A binder for this site on the rhodanese domain protein from Chlorobiaceae faced a mixed chemical problem: it had to cover a helix rich in leucine, isoleucine and valine while accommodating nearby aromatic rings, charges and exposed backbone. All structures and binding outcomes described here were computed, and none was measured in an assay.

Target sequence: MSGKPLRRKLIASVLLLSSLSPAASPLHAAASATMAKEETGELDLSATKALFDTQSAFFVDARSEYAYDISHIKGARSLTMSRFDEQFPEFSQNKSAETLIVVYCIGPRCGNARHVAEKLKKNGYKNVKVFSGGLLEWFHAGFPMEG

Starting minibinder, 94 residues: MAKTLKIGDVNIITDEENKEKFKEALNDPEAKKEFDEIVELLKSGEYEKLKEKVKSEFKDYGEDAFVMIYILNGKKTLEVIPDNYDETVFKIEV

Co-folded model of the target and the binder:
């Protein structure tokens, strides 16, 4: 009979006392993602990398500030739904309505990139794209990160 | 806001709540042994074994995780993102 104490495992000890409820809405992801993708102007990895390589876009990390601190696409700035109003004044300095902005999150199931992109559009930015593959796809490709 | 817990030459980067949980967990000899095994696999470059070890612990509870292993700022880095989270639960640097 296995009687292993659950609390003695390192990862279990850290996770068992946490809320594990996801913030993302994974249900209906296929249908919702397809519609949102068509409406928000989504970029695949190769197009995103091309913009990165030519320094043709400002990259925005829509994950939490904590996640941004851990690691992010090199040169990206943090701009979150929860702190948008506090972050936006500094973000918007020296940018125009035509500035190309690429917003990303952790991956395709994360809706925060599309939400931040929509809020940027409502604040007058006309050229906002979403990199739906997010940080995980960027990492898997071995592309530049910092943190 | 990311917080750092330093254990010898190893940095654990996580949030404030999990920092306290790590500190408490590492007082348990079995958890400390697991931590040391993770650190040794990371230092030795045995990345597939490391990934399997971390994922197997999640699977013991019916879960899975993304495990990212990379070099950042000259340090071997392990980053763990549970499947049901949108965020890293911790990062370890050596």

Each candidate carried a pair of swaps in the binder and was compared with the current lead, initially the starting design.

The first candidate, L26R with F58A, was a poorer predicted binder. In binder helix 3, F58 had covered target I11 and L15, whereas alanine only grazed L15, probably leaving nonpolar surface exposed. In helix 1, R26 gave up leucine's marginal contact with target L10.

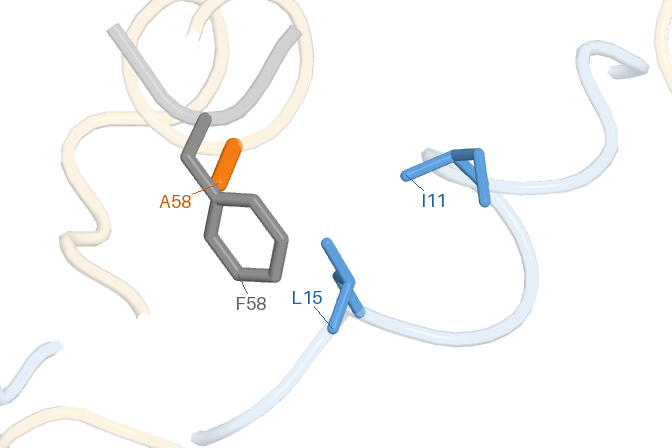
F58A beside target I11 and L15, with the old side chain gray, the new one orange and target residues blue. Dashes in these pictures mark polar contacts in a single prediction; the text counts only contacts that most of the models share.

F22I with Y70F was predicted to strengthen binding and became the current lead. I22 in helix 1 still rested against target L10 and V14. On strand 3, F70 kept target F139 and also reached M145. Removing a hydroxyl may suit that nonpolar patch, although either swap could have supplied the gain.

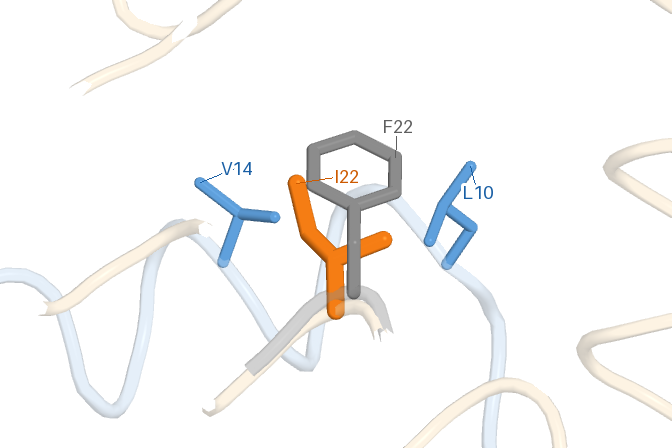
F22I beside target L10 and V14.

Pairing K21R with V89T weakened predicted binding. In helix 1, arginine stayed against target L17 but lacked lysine's hydrogen bond to its backbone. On strand 5, position 89 left target V14 for Y66, A67 and I70, bonding to the Y66 backbone. The binder shifted, losing contacts with target I11 and L15.

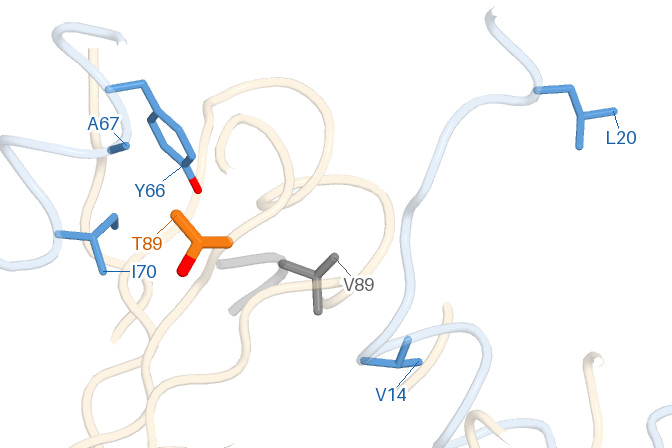
V89T with target V14, L20, Y66, A67 and I70.

D83G with F90Y made a far poorer predicted binder. Loop position 83 had no stable target contact before or after. On strand 5, the ring at 90 moved from target I11 to L15, and its new hydroxyl may have been costly among these hydrocarbon side chains.

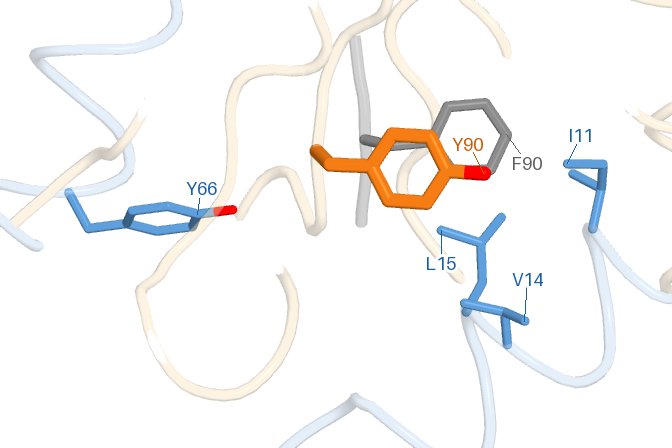
F90Y with target I11, V14, L15 and Y66.

K21R with T88V was predicted to weaken binding. This time R21 kept the hydrogen bond to target L17 and added contact with S18. V88 on strand 5 preserved the backbone bond to target Y66 and the packing against I70. These contacts did not explain the decline.

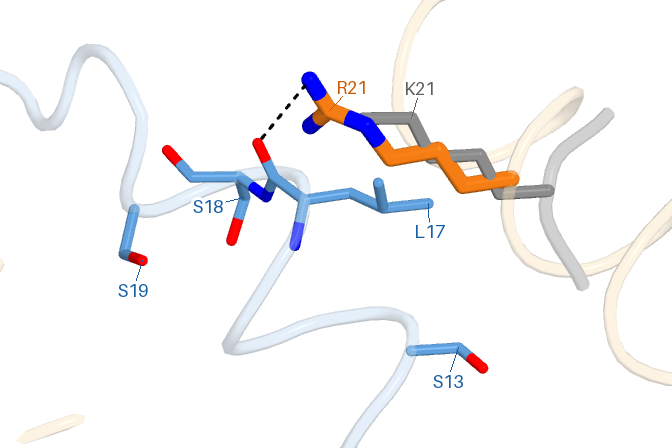
K21R near target S13, L17, S18 and S19.

With K59Y and L72R, predicted binding fell sharply, and the binder could not be placed reliably. K59 in helix 3 had made no lasting contact, but L72 on strand 3 had lain against target M145 and E146, where a long, charged replacement may have fitted badly.

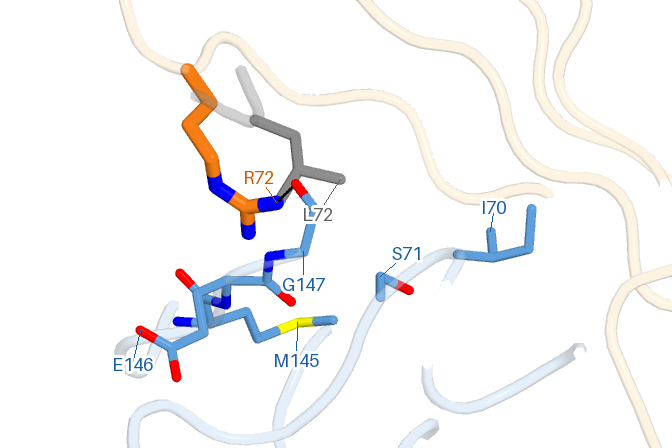
L72R near target M145, E146 and G147.

P82S with T88V gave a better predicted binder, and both swaps were carried forward. S82 on strand 4 relinquished proline's contact with target L15, while neighboring binder D83 gained a salt bridge to target R109. V88, with a methyl replacing threonine's hydroxyl, kept its backbone bond and now nestled against target Y66 and A67 as well as I70. Since T88V had also appeared in a poorer candidate, any benefit could not be assigned to it alone.

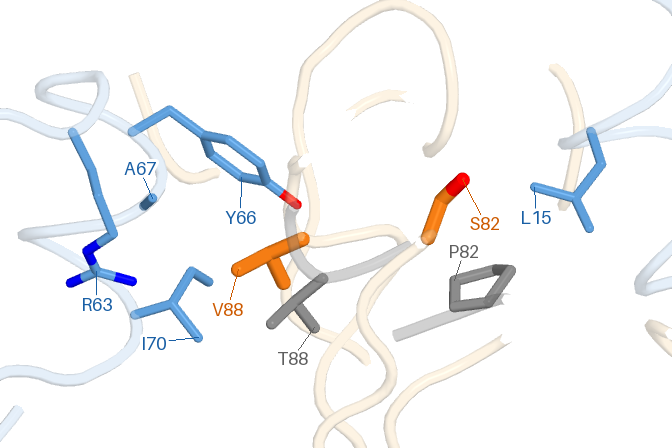
T88V and P82S with target L15, R63, Y66, A67 and I70.

M68L with E79K was predicted to weaken binding greatly, and no dependable arrangement emerged. M68 on strand 3 had touched target L136 and F139, while E79 on strand 4 had met target I70 and hydrogen-bonded to S71. Branching at one position or charge reversal at the other may have disrupted the fit.

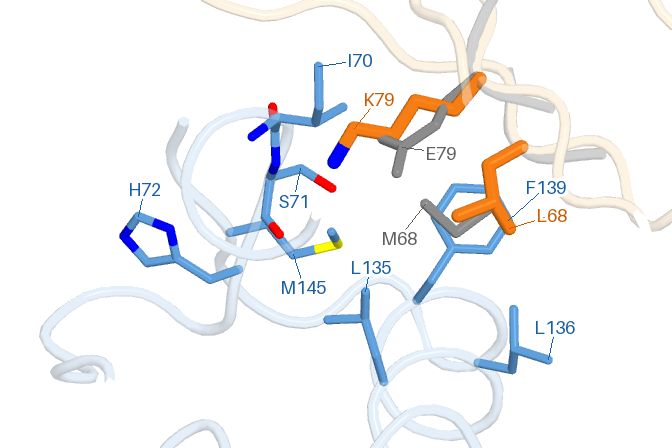
M68L and E79K, overlaid on the earlier design's pose, near target I70, S71, L136 and F139.

The candidate bearing E57F and E79Q was a much poorer predicted binder. Q79 retained glutamate's contacts, but position 57 in helix 3 exchanged target I11 for R8. Binder I22, L26 and E34 all lost interactions with target L10, suggesting a loosened hold on the nonpolar helix.

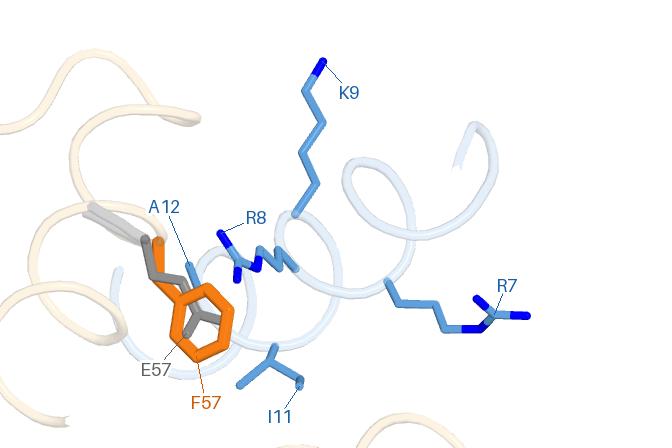
E57F near target R8, K9, I11 and A12.

A31E with E57R left predicted binding about the same, so the current lead stayed. In helix 2, A31 had only brushed target L10, whereas glutamate contacted K9 and L10 and hydrogen-bonded to their backbone. Binder E34 lost its own hold on L10, perhaps cancelling the gain. R57 still met target I11.

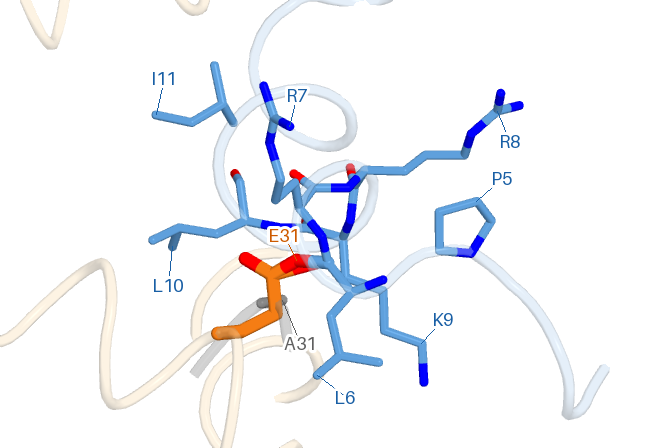
A31E beside target residues P5 through I11.

N18Q with E57F lowered predicted affinity. In helix 1, the longer amide at 18 moved from target V14 to L17. F57 retained target I11, but binder E34 and V88 lost their hydrogen bonds to the backbone of target L10 and Y66, respectively, which may account for the cost.

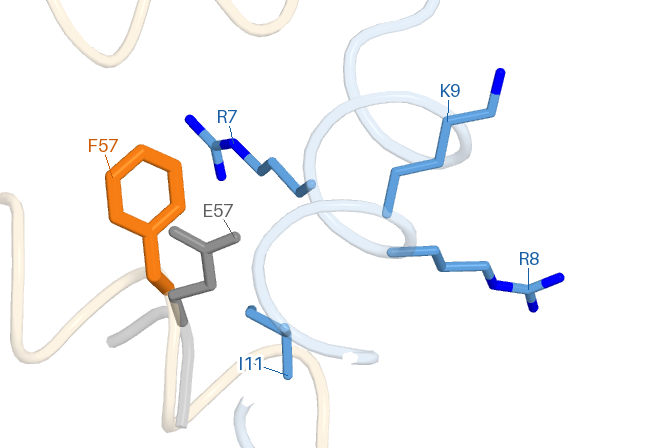
E57F beside target R7, R8, K9 and I11.

L26V with L72R produced a far poorer predicted binder. The shorter V26 scarcely reached target L10, which leucine had covered. R72 traded packing against target E146 for a hydrogen bond to the G147 backbone, while binder N73 lost its bond there and F70 lost target M145. New polar contacts apparently did not repay the lost packing.

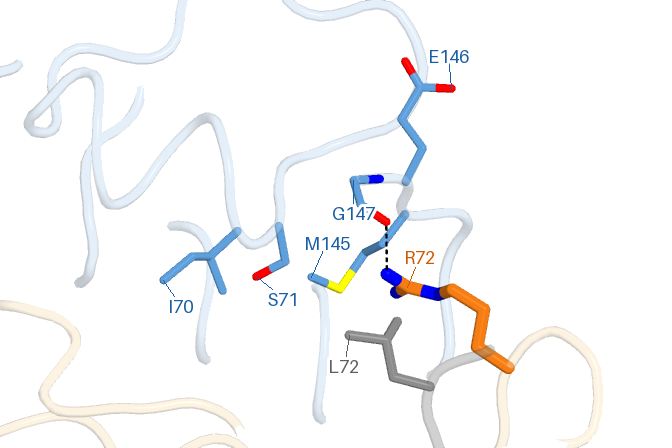
L72R with target I70, S71, M145, E146 and G147.

E63R with F70Y was predicted to weaken binding. Loop residue 63 largely withdrew from target L15, and the restored tyrosine kept target F139 but lost M145. This was consistent with a preference for phenylalanine at 70, although the salt bridge from binder D83 to target R109 also disappeared.

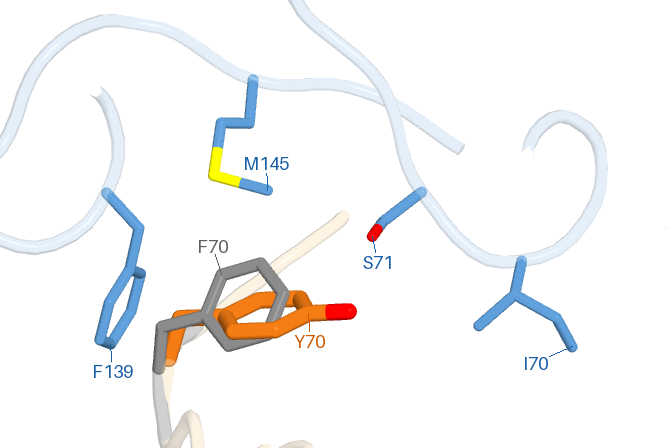
F70Y near target F139 and M145.

A31I and I38V, both in helix 2, made little difference to predicted binding and were not kept. I31 settled against target L10, but binder L26 and E34 lost contact with it, so coverage seemed merely to change hands. V38 dropped a faint contact with target I11.

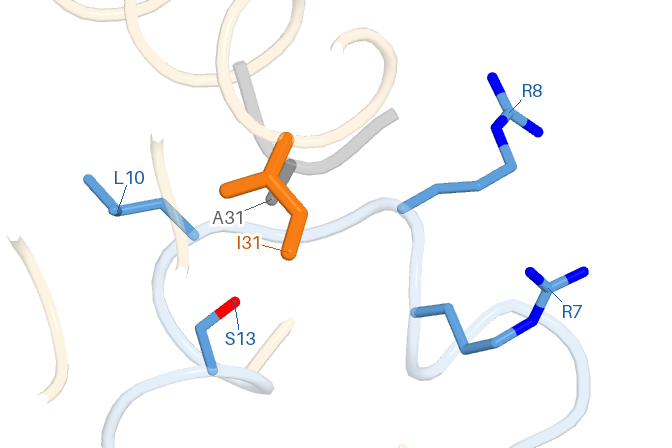
A31I beside target R7, R8, L10 and S13.

Combining E57V with E63Y greatly weakened predicted binding. Position 57 moved from target I11 to A12, and position 63 from target L15 to L20. The binder shifted and shed contacts with target L10 and V14, illustrating that more hydrophobic side chains need not fit a hydrophobic surface better.

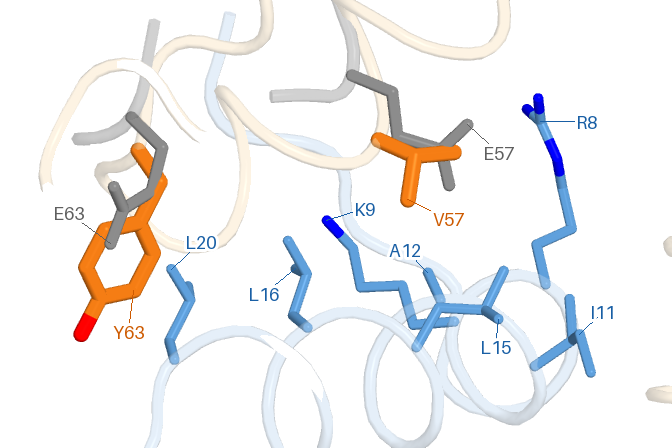
E57V and E63Y with target I11, A12, L15 and L20.

D15E with I81R was a much poorer predicted binder, with no trustworthy placement on the target. Loop residue D15 had leaned on target Y66, and I81 on strand 4 on target I106. Putting a charge into that isoleucine pair was a plausible cause, though the longer acid at 15 may have contributed.

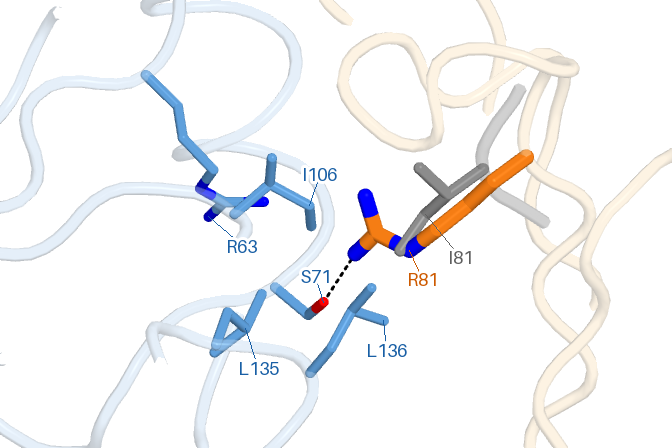
I81R near target R63, I106, L135 and L136.

A25D with E87F was predicted to weaken binding severely. On strand 5, phenylalanine still touched target Y66 but could not supply glutamate's hydrogen bond to S64. In helix 1, D25 lost alanine's light contacts with target L10 and S13. The binder also shifted, separating its L26 from target L10.

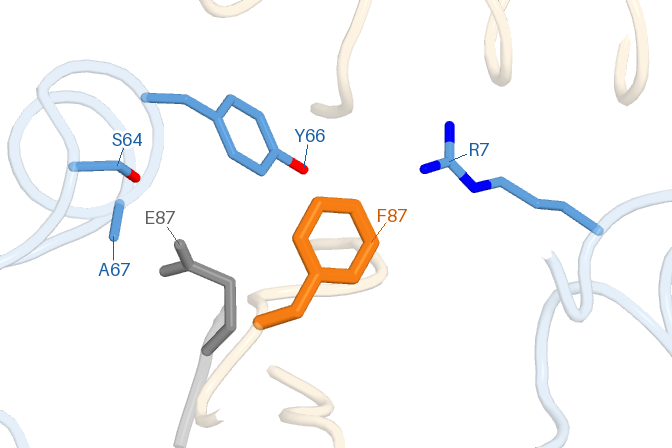
E87F with target R7, S64, Y66 and A67.

The best design overall carried F22I, Y70F, P82S and T88V. It was a far better predicted binder than the start, and its interface was modelled with confidence.

Final sequence: MAKTLKIGDVNIITDEENKEKIKEALNDPEAKKEFDEIVELLKSGEYEKLKEKVKSEFKDYGEDAFVMIFILNGKKTLEVISDNYDEVVFKIEV

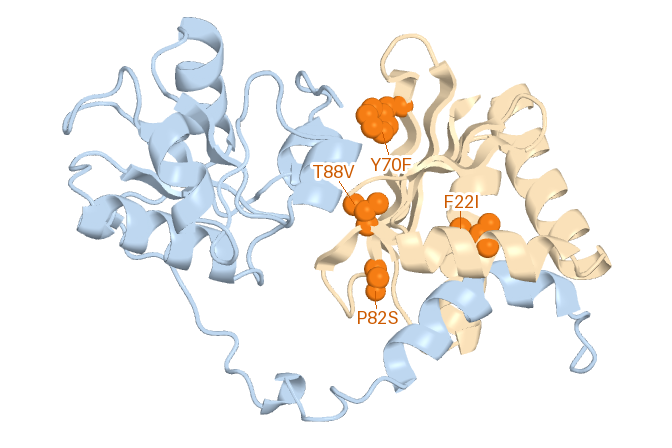
The final complex, with the target pale blue, the binder pale orange and side chains that differ from the start as orange spheres.

For this target, the predictions favored nonpolar coverage of several patches. Binder I22, L26, F35, F58 and F90 covered the helix bearing target L10, I11, V14 and L15. Binder F66, M68 and F70 offered aromatic and flexible hydrophobic side chains to target L136, F139 and M145. The small, branched V88 fitted against target Y66, A67 and I70, while binder I81 met target I106. Polar links accompanied this packing: backbone bonds from binder 88 and 89 to target Y66, hydrogen bonds from binder E79 and E87 to target S71 and S64, and an acid at 83 facing target R109.

Because the swaps came in pairs, individual preferences remained inferences. The predictions argued against arginine at binder 21, 72 or 81, smaller side chains at 26 or 58, ring hydroxyls at 70 or 90, and hydrophobic replacements for E57 or E87. Above all, they favored preserving the existing packing and hydrogen bonds, since extra reach toward target L10 from binder position 31 brought no predicted gain when neighboring contacts were lost.